# Designing a binder to EthD

The target is the bacterial ethyl tert-butyl ether degradation protein EthD.

Target sequence: MPKLIVLYPQPANVATFEQRYRSEHAPMVVQKVPGLKKFLAAQVLGTPAGAAPYQRVAELYFDSMESLQAAMTSEGGKATVAHAMEISTGGPPIVLIAEDDKAV

Starting binder: SDDDGGNDADDEAIIQLLKQFRNPKFIRSFLRKVLKNLIKDYFDGKISYKTMLRKFRKFRKVLEPEFKEVFDRQFKELFAEAKAKKAQ

This is the structural model for those sequences.
Amino acid sequence: MPKLIVLYPQPANVATFEQRYRSEHAPMVVQKVPGLKKFLAAQVLGTPAGAAPYQRVAELYFDSMESLQAAMTSEGGKATVAHAMEISTGGPPIVLIAEDDKAV
Amino acid sequence: SDDDGGNDADDEAIIQLLKQFRNPKFIRSFLRKVLKNLIKDYFDGKISYKTMLRKFRKFRKVLEPEFKEVFDRQFKELFAEAKAKKAQ
């Protein structure tokens, strides 16, 4: 399944970012992103060498690349990306497009 | 002020995505969807012709040169297709 990976640079205020992510952004993803099959979000706890450059990583799964692209260009998808940009006070979220390996 | 129905935050969302994507196969299909939605907004009366062209140029500006040509060709093709469909 194809997926979006979203990395949020360290925000200006972690508590404010986490409040808005949990109370506003995550519900918005579930409500507004069409064709979303699975949504995983995690706080980044750091690296073995110390602090990480990202506060959160999210993974948004879709049935196909066509569905993923349709979601990203939809009204709900655009509103969700715009909100992500608004709350990401450390800089624009990094968006990656990836696909999990098939189980052998 | 002629900013008549464009959501500039939504435009910035698309622009940020366009700046990050470089894979040729992905970007070509993504650009096509961006254009189809933009042209549909115009023919549905949600935005003016002037606003559609402003958004087109805004998106075009952030593309690598090789994808500007693809974007221009796709726009011409999709606009003509949508115009013909509206006329029937």

Every structure and outcome here comes from computational prediction, and no binding was measured.

## Helix 1 and the target surface around V81

Q16→F, in the binder's first helix, gives a better predicted binder than the start. The glutamine rests on the target's M85, whereas the ring also reaches V81, P93 and V95, probably gaining by covering this nonpolar patch. Elsewhere, binder L17 loses touch with V95, and binder K33 forms a salt bridge to the target's E66. This mutant becomes the reference.

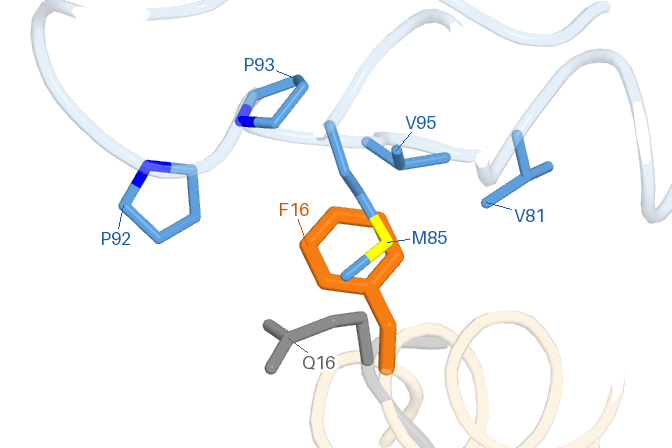
Q16→F beside target V81, M85, P92, P93 and V95, with the old side chain gray, the new one orange and target residues blue. Here and below, any dashes link polar atoms that lie close in one sampled model; the text counts only contacts that most of the models share.

With A13→Y, predicted affinity falls steeply. The alanine fits against the target's helical residues K78 and V81, while the mutant cannot be placed reliably. A tyrosine is probably too big for that space.

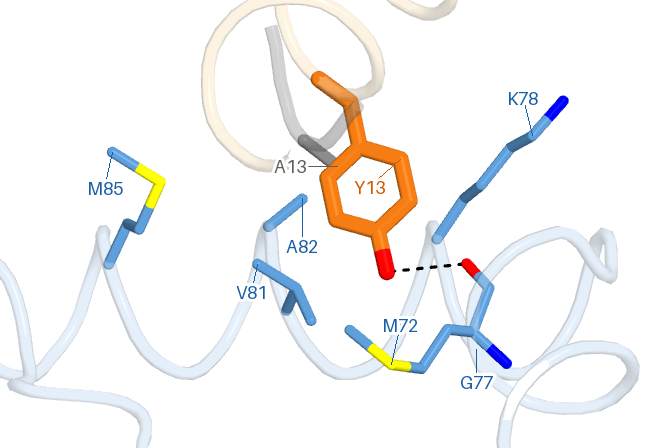
A13→Y with target M72, K78, V81, A82 and M85.

## Contacts near the target's M72 and T73

N37→E, in helix 2, is predicted to be neutral. The asparagine hydrogen-bonds to the backbone and side chain of the target's T73, and glutamate merely leans on it. Either those bonds matter little or their loss is offset, since binder D10 also moves away from the like charge of target E75. N37 stays.

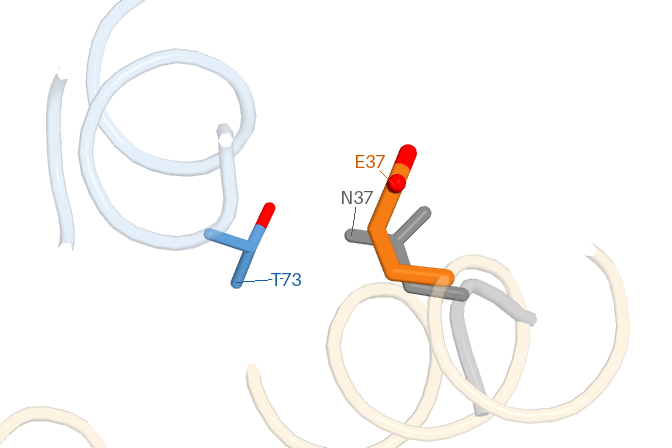
N37→E next to target T73.

The double swap A13→Q and N37→H scores far below the reference. With no dependable binding mode, neither the helix 1 contacts with target K78 and V81 nor the bonds to T73 can be followed. Crowding at position 13 would echo the tyrosine result, but the histidine may contribute.

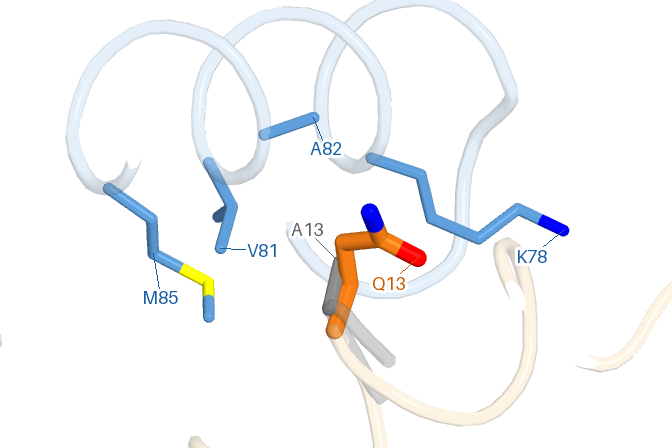
A13→Q with target K78, V81, A82 and M85.

E12→K leaves predicted affinity about where it was. Either side chain only grazes the target's M85, which may be why reversing this helix 1 charge matters so little. The reference is unchanged.

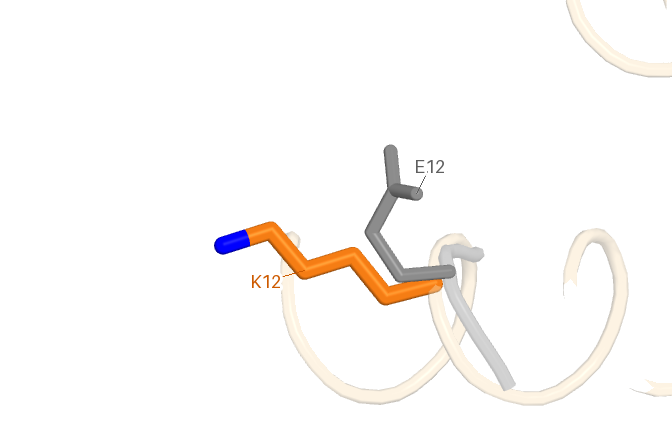
E12→K, with no target residue near enough to draw.

L17→M together with V34→S is predicted to be severely damaging, leaving the complex uncertain. In the reference, L17 of helix 1 lies against target M72 and V81, and V34 of helix 2 just brushes T73. Methionine could fit less well, or the polar serine could weaken the binder's own packing; this mutant cannot separate the two.

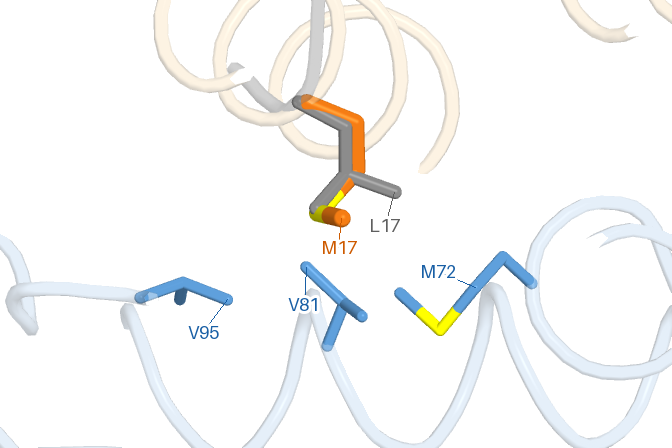
L17→M among target M72, V81 and V95.

## The early turns of helix 1

A13→P is predicted to be tolerated. Proline keeps the alanine's contacts with target K78 and V81 and adds A82. Although it often disrupts helices, its compactness seems to suit this spot. With no clear gain, alanine remains.

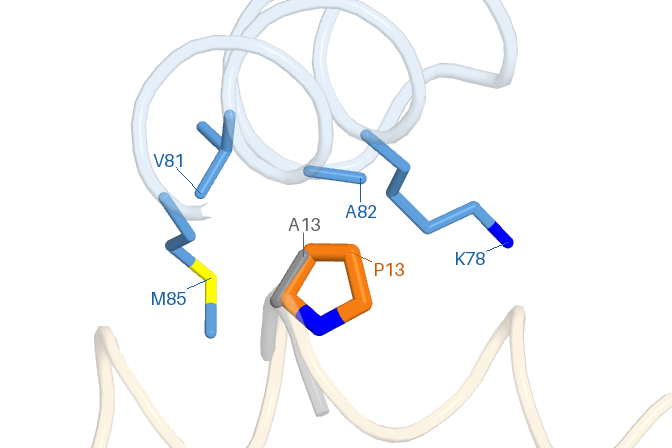
A13→P facing target K78, V81, A82 and M85.

Predicted affinity rises with A9→R and D10→N. The alanine hardly reaches the target's A82, but arginine lies along it and forms a salt bridge with E86. The aspartate sits near the target's negative E75, whereas neutral asparagine hydrogen-bonds to it and still contacts K78. Both swaps plausibly suit these acidic neighbors, though their shares are unknown. Binder A13 also gains A82, while binder D41 comes near the like charge of E75. The pair enters the reference.

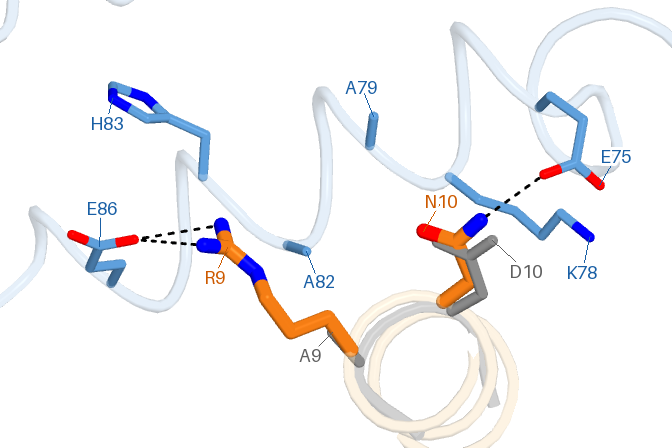
A9→R and D10→N with target E75, K78, A82 and E86.

E12→D scores level with the new reference and is not adopted. The shorter acid skims the target's M85 just as glutamate does, again suggesting a peripheral position.

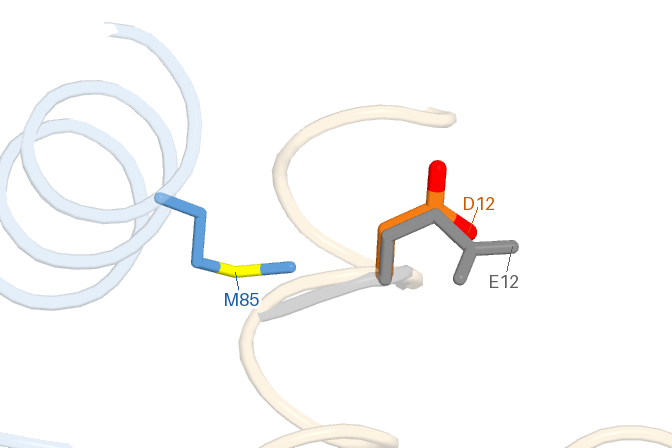
E12→D near target M85.

## The middle of helix 1 and its neighbors

Combining A13→F with F16→G makes a much poorer predicted binder, with no trustworthy placement on the target. One swap puts a ring where alanine meets target K78, V81 and A82. The other removes the ring covering V81, M85, P92, P93 and V95, and glycine also tends to loosen helices. Either could be enough.

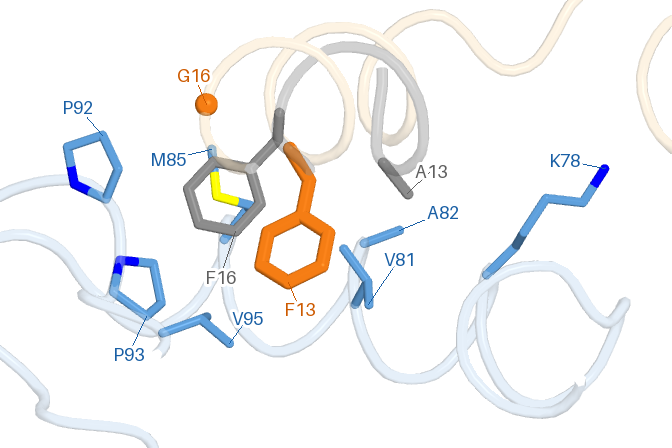
A13→F and F16→G with target K78, V81, A82, M85, P93 and V95.

R9→Y with L17→I is predicted to be strongly deleterious. Tyrosine trades the salt bridge to target E86 for hydrogen bonds to E86 and the backbone of A82 and H83. Isoleucine keeps target M72 but loses V81, and binder A13 and F26 lose A82 and L68, respectively. The missing charge pair and looser nonpolar fit may outweigh the new bonds.

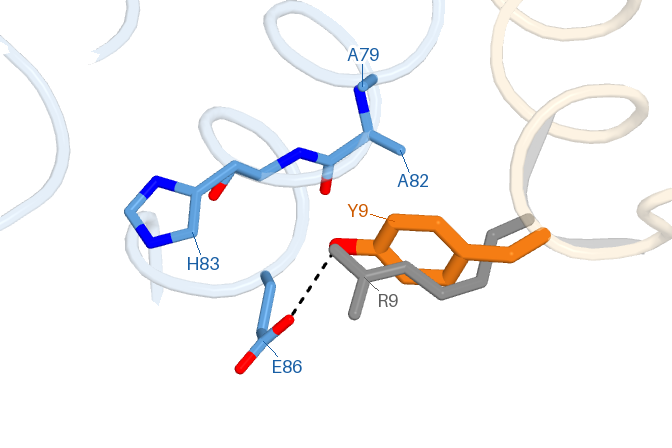
R9→Y beside target A79, A82, H83 and E86.

The mutant carrying A13→S and L17→P falls far below the reference, and its position on the target is unresolved. Serine puts a polar group where alanine meets target V81, while proline replaces the leucine touching M72 and V81. A proline further into the helix may distort it, but neither swap is tested alone.

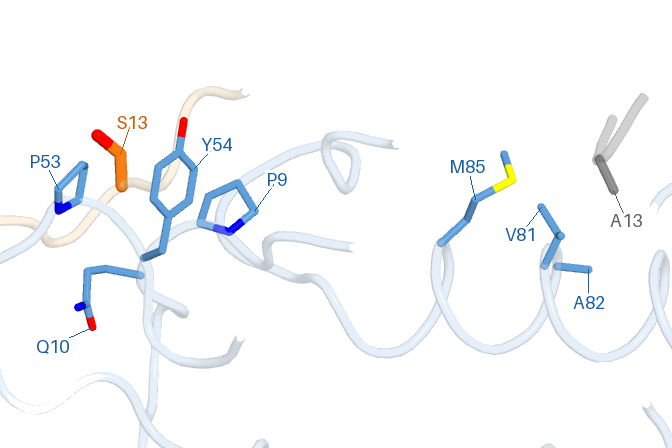
A13→S, with the mutant overlaid on the reference's pose, alongside target residues including V81, A82 and M85.

## Where both helices meet the target

Predicted affinity drops sharply with F16→Y and K33→I. Tyrosine hydrogen-bonds to the backbone of target P93 and keeps most of the phenylalanine's neighbors, but loses V81. In helix 2, isoleucine gives up the lysine's salt bridge to target E66 and contact with A70, sitting against Q69 and T73. The hydroxyl may shift the ring, or isoleucine may suit the helix poorly; the contacts do not settle why the drop is so large.

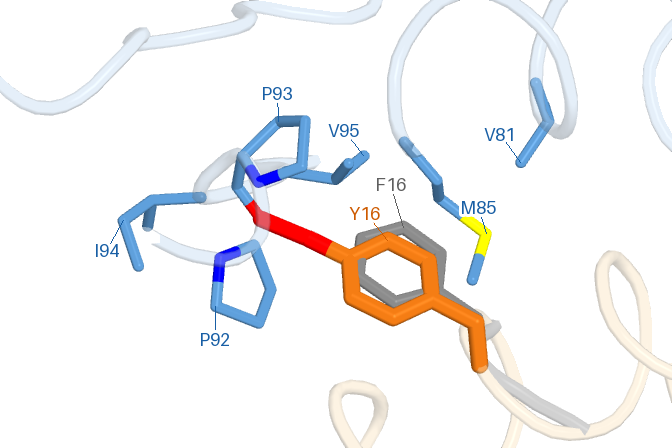
F16→Y with target V81, M85, P92, P93 and V95.

Q20→W paired with F30→H is also a far poorer predicted binder, yielding no credible complex. Q20 in helix 1 hydrogen-bonds to the backbone of target P93 and V95, where a loop enters a strand, and F30 in helix 2 covers Q69, M72 and T73. Tryptophan may crowd the strand, and the more polar histidine may cover the target's helix less well.

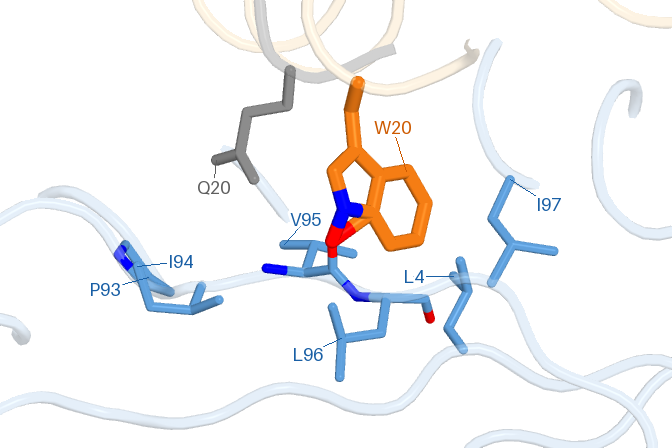
Q20→W near target L4 and the stretch from P93 to I97.

## Helix 4

A84→K has no appreciable predicted effect. Neither residue at this binder position makes lasting contact with the target, so the added charge probably finds no partner. The alanine is kept.

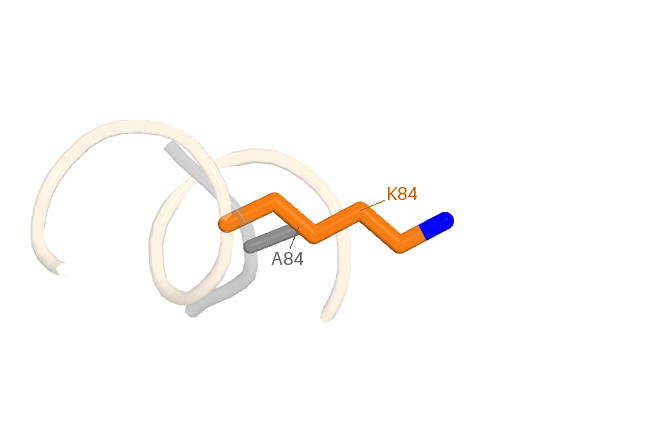
A84→K, with no target residue within drawing range.

## Polar and nonpolar sites on helices 1 and 2

R9→D with N10→D scores below the reference. Position 9 loses its salt bridge to target E86 and most of its contact with A82, which binder A13 also loses. Position 10 still touches K78 but no longer hydrogen-bonds to E75. This supports the inference that acids here are poor partners for the target's glutamates.

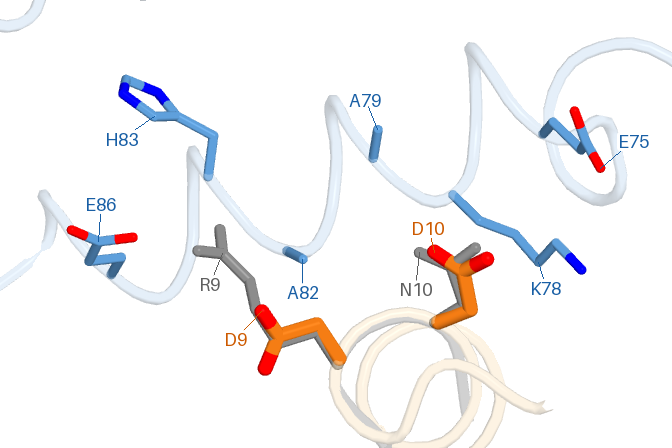
R9→D and N10→D with target E75, K78, A82 and E86.

F16→K alone is predicted to be highly damaging, and the binder finds no convincing seat. A charged, flexible chain is probably a poor substitute for the ring on the target's V81, M85, P92, P93 and V95. Even the starting glutamine allowed a defined complex, so charge may add to the cost of losing the ring.

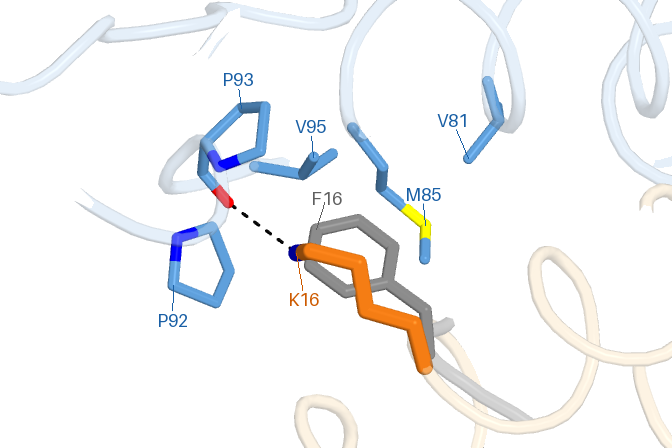
F16→K facing target V81, M85, P92, P93 and V95.

I14→M with K33→L is predicted to be beneficial. In helix 1, methionine keeps the isoleucine's contacts with target T73 and K78. Leucine drops the salt bridge to E66 and contact with A70, settling against Q69 and T73. Binder F30 gains a backbone hydrogen bond to Q69, while Q20 loses its bond to P93 and F26 its packing against L68 and Q69. Isoleucine at 33 reached the same neighbors as leucine in a much poorer mutant, so those contacts alone cannot explain the gain. Side-chain shape or the accompanying swap may make the difference. Both swaps are carried forward.

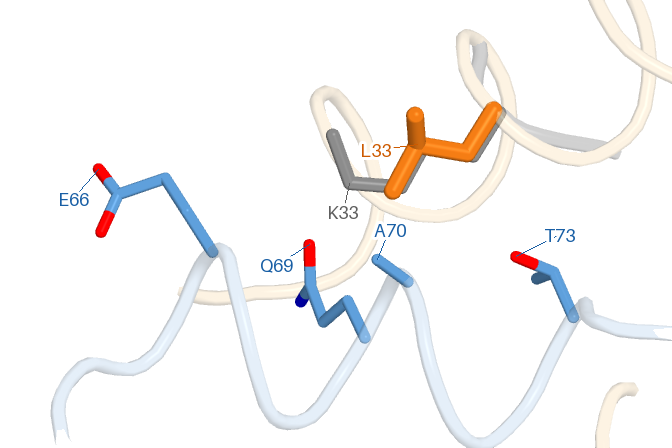
K33→L with target E66, Q69, A70 and T73.

## What the target favors

The best design carries A9→R, D10→N, I14→M, Q16→F and K33→L. It scores far above the start, and its interface is modelled with confidence.

Final binder: SDDDGGNDRNDEAMIFLLKQFRNPKFIRSFLRLVLKNLIKDYFDGKISYKTMLRKFRKFRKVLEPEFKEVFDRQFKELFAEAKAKKAQ

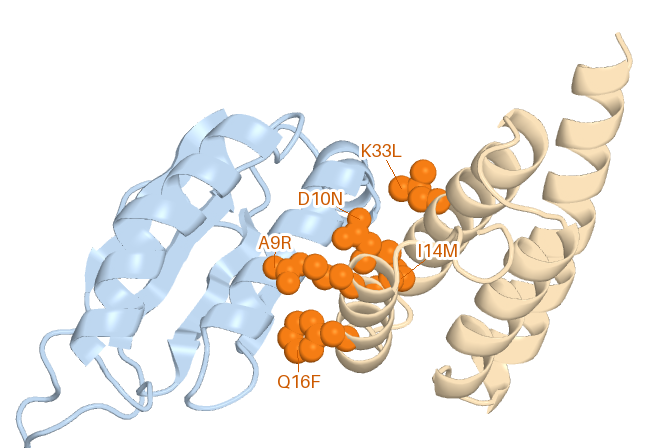
The final complex, with the target pale blue, the binder pale orange and side chains that differ from the start as orange spheres.

The predictions favor a nonpolar center on helix 1. The clearest evidence is for phenylalanine at binder position 16, over the target's V81, M85, P93 and V95. Position 13 appears to need a compact residue, alanine or proline, and leucine at 17 is worth keeping against M72 and V81, though it was only replaced in double mutants. At the rim, R9 and N10 together are favored opposite the target's E86 and E75.

M14 and L33 are favored as a pair around the target's T73, and the salt bridge to E66 appears dispensable. Binder F21, F26 and F30 extend the nonpolar face across the target's M65, Q69, M72, T73 and I97, while S29 and N37 supply hydrogen bonds to Q69 and T73. Of these, only N37 was swapped alone, and it tolerates glutamate. Binder positions 12 and 84 show little preference.

The predictions argue against bulk at 13, lysine at 16 and paired acids at 9 and 10. Binder D41 remains near the target's E75, a possible repulsion that no swap has tested.